Student: The target is the cytochrome c oxidase copper chaperone of Dendrobium catenatum: MPGTPAISQTALTTEPDSNPKPKKNICCACPETRKLRDECIIEHGESACTKWIEAHKQCLRAEGFNVL

The starting antibody Fv, numbered sequentially along each chain, is: VH: QVQLVQSGAEVKKPGASVKVSCKASGYTSPFDYFSWVRQAPGQGIEWMGWIAPLEEVVNYAQKVQGRVTMTTDRSTSTAYMDLRSLRSDDTAVYYCARPTNTTVPRIPEELLQDVWGQGTTVTVSS VL: DVVMTQSPLSLPVTLGQPASISCRSSQSLVDDSGNIMLNWFQQRPGQSPRRLIYKASNRDSGVPDRFSGSGSGTDFTLKISRVEAEDVGFYYCMQFLYSPVTFGGGTKVEIK

Computed backbone of the complex, before any changes:
Amino acid sequence: MPGTPAISQTALTTEPDSNPKPKKNICCACPETRKLRDECIIEHGESACTKWIEAHKQCLRAEGFNVL
Amino acid sequence: QVQLVQSGAEVKKPGASVKVSCKASGYTSPFDYFSWVRQAPGQGIEWMGWIAPLEEVVNYAQKVQGRVTMTTDRSTSTAYMDLRSLRSDDTAVYYCARPTNTTVPRIPEELLQDVWGQGTTVTVSS
Amino acid sequence: DVVMTQSPLSLPVTLGQPASISCRSSQSLVDDSGNIMLNWFQQRPGQSPRRLIYKASNRDSGVPDRFSGSGSGTDFTLKISRVEAEDVGFYYCMQFLYSPVTFGGGTKVEIK
């Protein structure tokens, strides 16, 4: 069925902003949680920093990374 | 010294899979990433993906999305790249690398060293 | 994807003379903290790539001081002040601020 009138509606808008901002690389995303995690691990070791590791992973999930 | 040692060359037929290993020896850290790139004969360097073991994140190039799996085994300091459904244009030298971690001023100097594996030649031919 | 454009593609240089390689990105490579997320790599014939310069201007350990990097934002330059025979090979810029990581097309440096 003709379910494509959305194309016509889209054509009513001004020039589309079809060039979305690129996603930051993993090294560079979520700088605040990354800083907190890194500071904790450097000072206390990885095993003592689960809270901050999980906080950073949650931020990465929200940014669309495929966090395992 | 940190070294990355890759598995040996592979000759494959189209449709097969290849799994390349990359073992890190020497000093390592929880911040290490493993990067995989490839270089077809006479061509430039093409990024295939990164794996960040600490964040438990994989990130693949779109060209190989759906055909590649990158994993690590932290107990043996080994990264793996498994490329499936091979095609002739997958013929290349595959490199693993440890790129610089994101927190340069807070990272010990020995971890700022750029480290690349020796390369693994994968030839895909009928 | 962030496009990395290198020029020239081929750079024949007289031994002992300077060489300059340009790299331009389609996006600014400066992160929120002011870091410039661009590296330069050298690949000698038959060898794995080797990083020369990290974060635009920082020379790696063991890299001769005839190599220097400069630039910020979208325009970057790698310079070799006096080309030596061992400098023959391909040179690549790489941005790593945005996913996917992208490389320039490479510049072949050769002695004429």

Tutor: Every structure and binding effect here is computed, not measured.

Student: What should we expect from H:L54F/H:E55R/L:D32Q?

Tutor: Binding is likely impaired relative to the start, our first baseline. Two salt bridges disappear, from H:Glu55 to Arg37 and from L:Asp32 to Lys24 (unprefixed residues are the target's). The pose moves, and H:Phe54 loses the leucine's contacts with Arg37, Glu46 and Ile53. Arg37 may well repel the new arginine.

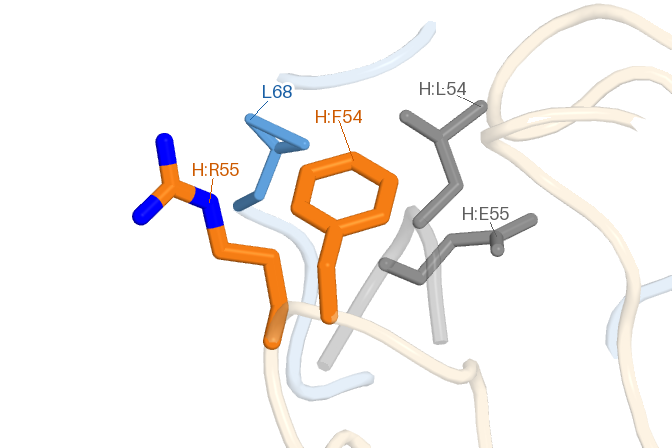
H:E55R and H:L54F near Leu68, with the old binder overlaid on the new pose, old side chains gray, new ones orange and target residues blue. Only one of the repeated predictions is pictured each time, with dashes for its possible hydrogen bonds; the text follows the consensus of the predictions, so the two can differ.

Student: If we make H:Y33D/L:Q27D/L:Y98G, do we lose affinity?

Tutor: No, predicted affinity holds, and the baseline stays. H:Tyr33's packing against Ile26 and Cys27 is gone, as is that of L:Gln27 against Pro22 and L:Tyr98 against Pro22 and Lys24. These contacts appear dispensable.

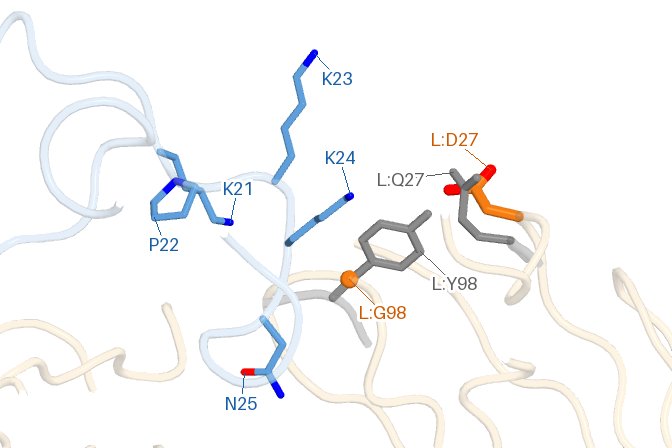
L:Y98G and L:Q27D with the target stretch from Lys21 to Asn25.

Student: How does H:E55Q/H:E56D/L:Q27V/L:Y98S compare?

Tutor: It is predicted to bind worse. H:Gln55 still lies against Arg37 but has no charge for a salt bridge, whereas H:Asp56 keeps its bridge to Lys57. The light-chain mutations shed contacts at positions that tolerate change in the previous mutant, so I suspect the missing charge.

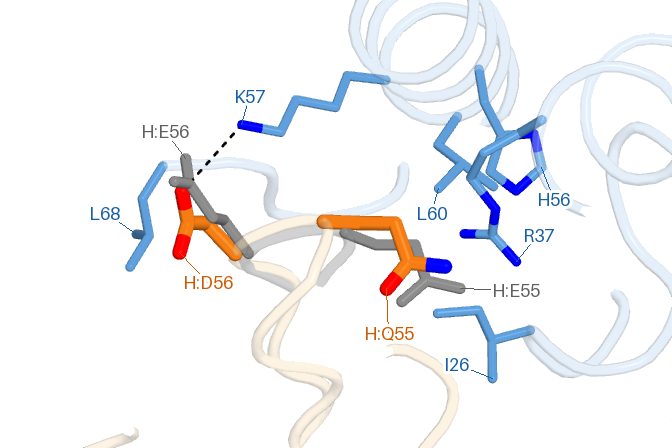
H:E55Q and H:E56D among Arg37, His56, Lys57 and Leu68.

Student: What is the outlook for H:Y33N/H:E56W/H:T103Y?

Tutor: Binding is expected to weaken. H:Trp56 rests against Leu68 but gives up the glutamate's salt bridge to Lys57 and backbone hydrogen bond to Leu68. H:Asn33 only grazes Ile26, and H:Tyr103 brushes Arg34 and Asp38, apparently too little to compensate.

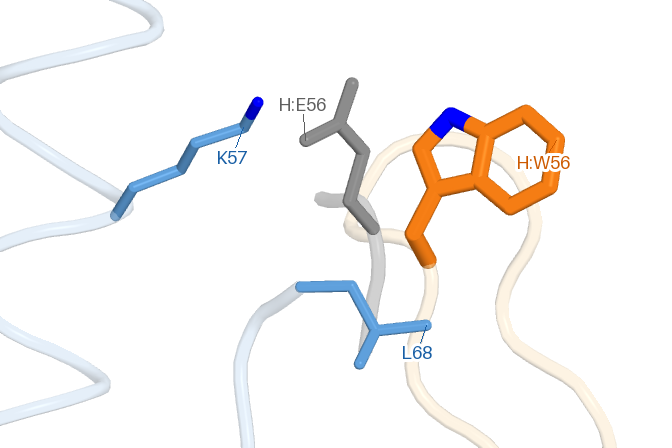
H:E56W with Lys57 and Leu68.

Student: Does L:S33D/L:F96D/L:S99N cost affinity?

Tutor: No, predicted affinity rises, and this becomes the baseline. L:Asp33 bridges to Arg34 and Lys35, where serine had no lasting contact. L:Asp96 keeps the backbone bond to Asn25, and L:Asn99 adds a hydrogen bond to the Pro22 backbone. An acid beside two basic residues plausibly helps, though no mutation is tested alone.

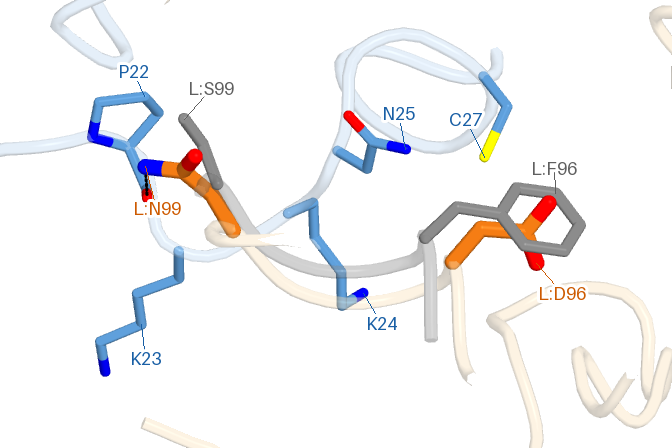
L:S99N and L:F96D beside Pro22, Lys23 and Asn25.

Student: Following H:D32E/H:P99Y/L:D32S/L:N58I, how does the binder compare?

Tutor: It is modelled to bind better, so all four mutations carry forward. L:Ser32 loses the Lys24 salt bridge and merely brushes Pro31, while the other three positions make no stable contact before or after. The pose changes, but the contacts don't explain the gain.

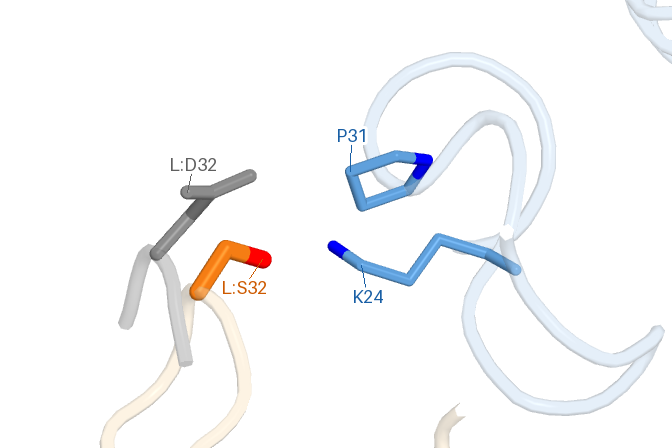
L:D32S with Lys24 and Pro31.

Student: What is expected of H:L54I/L:L97A/L:P100L?

Tutor: Likely weaker binding than the baseline. H:Ile54 keeps Glu46 and Ile53 but loses Arg37. L:Ala97 retains its backbone bond to Asn25 without the leucine's packing against Lys24 and Cys28, and L:Leu100 loses Pro5. The reach of the two original leucines may matter.

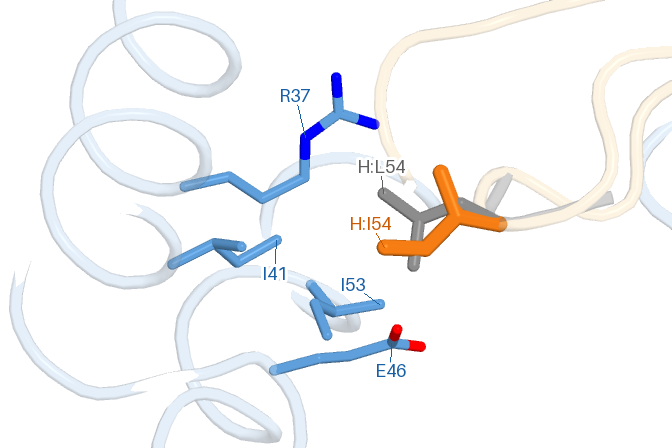
H:L54I among Arg37, Ile41, Glu46 and Ile53.

Student: Do we lose affinity with H:Y33N/H:Y99M/L:Y98F/L:T102W?

Tutor: Yes, computed affinity falls. H:Asn33 scarcely reaches Ile26, L:Phe98 keeps Lys24 but not Lys23, and L:Trp102 loses Pro5. H:Met99, like the tyrosine, stays off the target. Since H:Tyr33 and L:Tyr98 are replaceable in an earlier mutant, the cause is unclear.

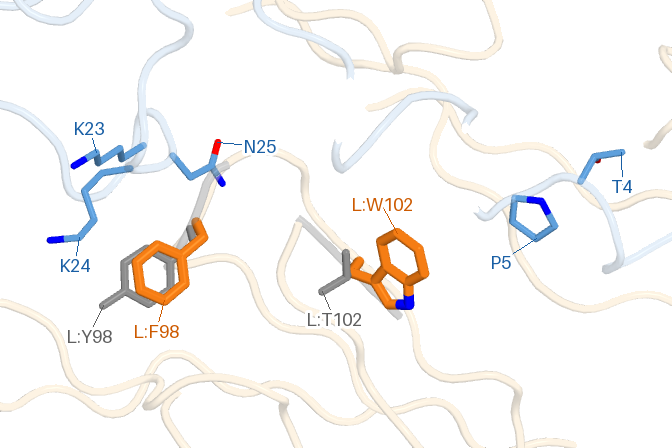
L:Y98F and L:T102W with Pro5, Lys23 and Lys24.

Student: How does H:E55H/H:T102S/L:D31A fare?

Tutor: It is predicted to bind worse. H:His55 hydrogen-bonds to Arg37 in place of the salt bridge, probably a poorer partner for a positive charge. The other two positions have little contact either way, though L:Asp33 also loses Lys35.

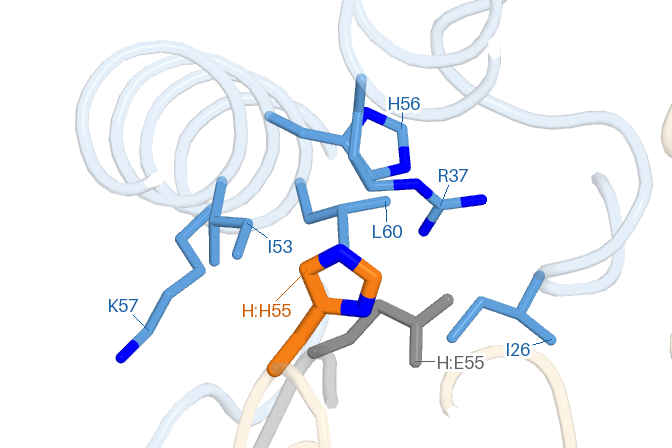
H:E55H among Arg37, His56, Lys57 and Leu60.

Student: And the forecast for H:W50K/H:N101G/L:Y98S/L:T102V?

Tutor: Binding is likely impaired. H:Lys50 preserves the Asn25 hydrogen bond and the Ile26 contact but loses Phe65, and a charge may sit poorly by those nonpolar residues. H:Gly101 drops faint contacts, L:Ser98 loosens from Lys23 and Lys24, and L:Val102 leaves Pro5, so the cost could be shared.

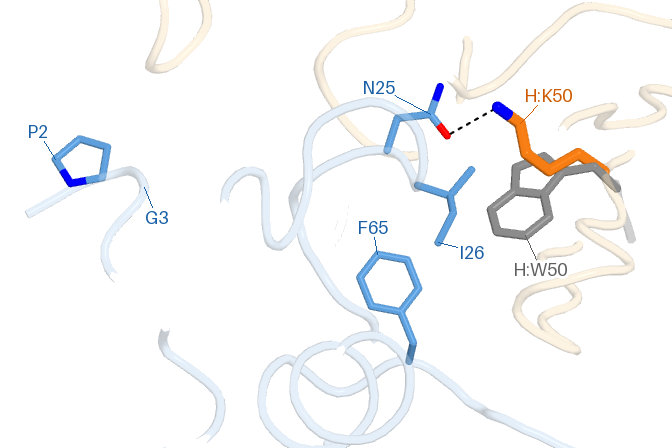
H:W50K with Asn25, Ile26 and Phe65.

Student: If we make H:W50I/H:T102R/L:T102H, does affinity drop?

Tutor: No, it is predicted to stay about level, and the baseline is unchanged. H:Ile50 only skims Asn25 and Ile26, H:Arg102 finds no steady partner, and L:His102 loses Pro5. Neither the tryptophan's contacts nor this touch on Pro5 seems essential.

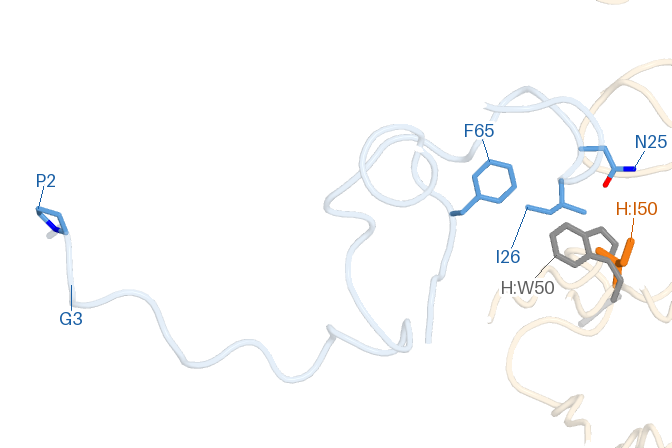
H:W50I with Asn25, Ile26 and Phe65.

Student: Where does H:Y33Q/L:D96F/L:L97V leave us?

Tutor: With weaker modelled binding. H:Gln33 loosens from Ile26, yet L:Val97 keeps the leucine's partners and L:Phe96 adds Cys27. The trouble may be indirect: as the binder resettles, L:Met37 loses Cys28, L:Asn99 its packing with Pro22, and L:Asp33 its bridge to Lys35.

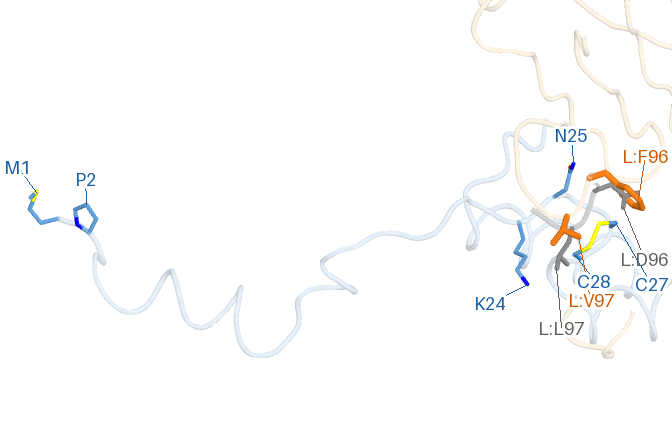
L:L97V and L:D96F beside Lys24, Asn25, Cys27 and Cys28.

Student: What should H:F31Y/H:R106P/L:S32D do?

Tutor: It is expected to impair binding. H:Phe31 lies against Asp38, Ile41 and Ile42, whereas tyrosine keeps only Ile41, perhaps because its hydroxyl fits poorly. H:Pro106 removes a salt bridge to Glu43. L:Asp32 restores the one to Lys24, apparently without offsetting these losses.

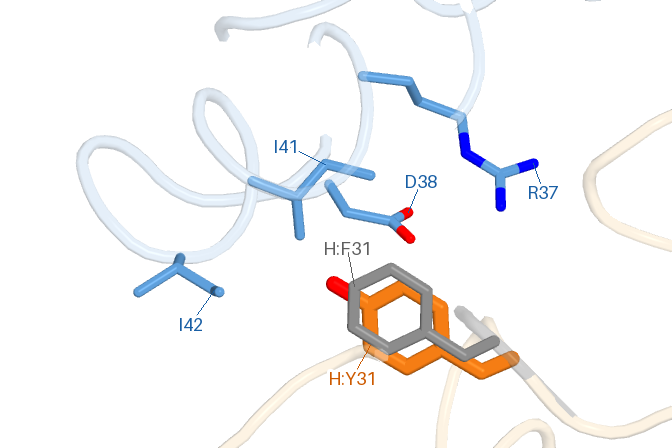
H:F31Y with Arg37, Asp38, Ile41 and Ile42.

Student: Is affinity lost with H:E56V/H:N59D/L:P100Y?

Tutor: Yes, the prediction is a fall. H:Val56 keeps the backbone bond to Leu68 but cannot pair with Lys57, which suggests the acid itself matters. H:Asp59 just brushes Ile26, and L:Tyr100 loses Pro5.

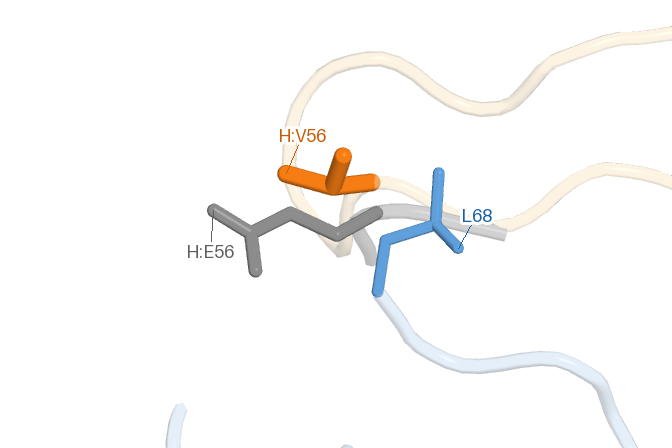
H:E56V near Leu68, with the old binder overlaid on the new pose.

Student: How does H:F31L/H:Y99Q/L:Y98H compare?

Tutor: It is predicted to bind comparably, so the baseline stands. H:Leu31 covers Asp38, Ile41 and Ile42 as phenylalanine does, suggesting that nonpolar bulk serves without a ring. L:His98 has only light contact with Lys23 through Asn25, and H:Gln99 has none that lasts.

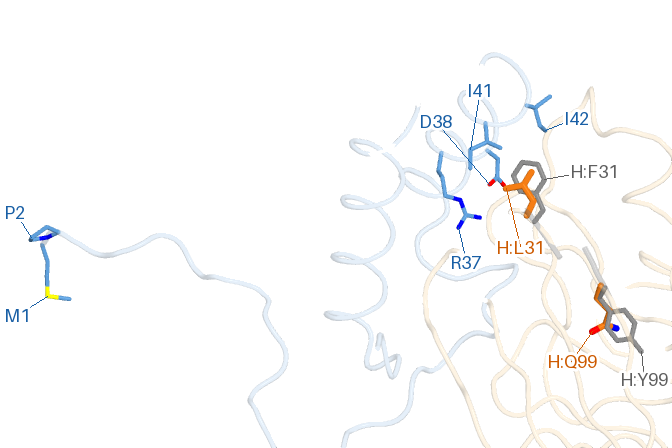
H:F31L and H:Y99Q, with target residues including Asp38, Ile41 and Ile42.

Student: What do we expect from H:W50F/H:N59D/H:Y99V?

Tutor: Binding is likely improved, making this the baseline. H:Phe50 keeps Ile26 while releasing Asn25 and Phe65, and H:Val99 stays clear of the target. In the adjusted pose, L:Asp33 loses Lys35, but H:Asp59 gains a salt bridge to Lys23. That may help, though the same aspartate forms no bridge in the earlier mutant carrying it, so context seems to matter.

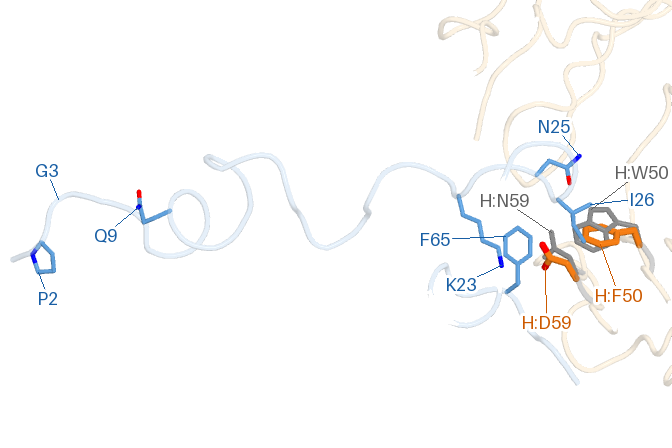
H:W50F and H:N59D with Lys23, Asn25, Ile26 and Phe65.

Student: Which design is best overall?

Tutor: That one, predicted to bind far better than the start, with a confidently modelled interface. It carries H:D32E/H:W50F/H:N59D/H:P99V and L:D32S/L:S33D/L:N58I/L:F96D/L:S99N: VH: QVQLVQSGAEVKKPGASVKVSCKASGYTSPFEYFSWVRQAPGQGIEWMGFIAPLEEVVDYAQKVQGRVTMTTDRSTSTAYMDLRSLRSDDTAVYYCARVTNTTVPRIPEELLQDVWGQGTTVTVSS VL: DVVMTQSPLSLPVTLGQPASISCRSSQSLVDSDGNIMLNWFQQRPGQSPRRLIYKASIRDSGVPDRFSGSGSGTDFTLKISRVEAEDVGFYYCMQDLYNPVTFGGGTKVEIK

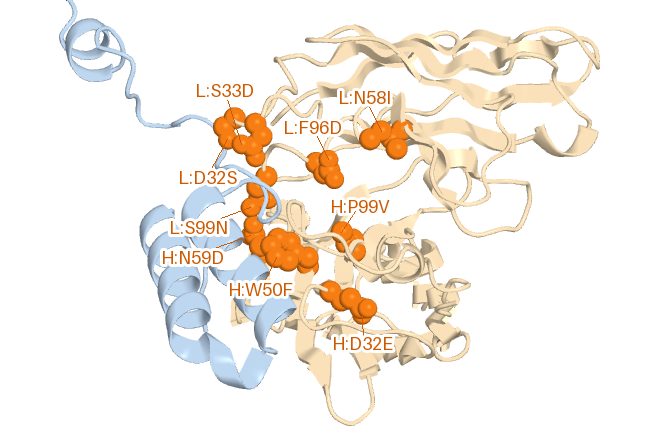
The final complex, with the target pale blue, the binder pale orange and side chains that differ from the start as orange spheres.

Student: So what does this target want from a binder?

Tutor: The predictions favor acids facing its basic residues: H:Glu55 at Arg37, H:Glu56 at Lys57 and, when the pose allows, H:Asp59 at Lys23. They favor nonpolar side chains on its helices, with phenylalanine or leucine at H:31 against Ile41 and Ile42, and H:Leu54 against Ile41 and Ile53. Along its loop, H:Phe50 and H:Val57 cover Ile26, L:Leu97 meets Lys24 and Cys28, and L:Asp96, L:Leu97 and L:Asn99 make backbone hydrogen bonds to Asn25 or Lys23.

They argue against removing the charge at H:55 or H:56, shortening L:Leu97, or placing lysine at H:50, tyrosine at H:31, or phenylalanine or isoleucine at H:54. Because the mutations come in groups, each of these preferences is an inference.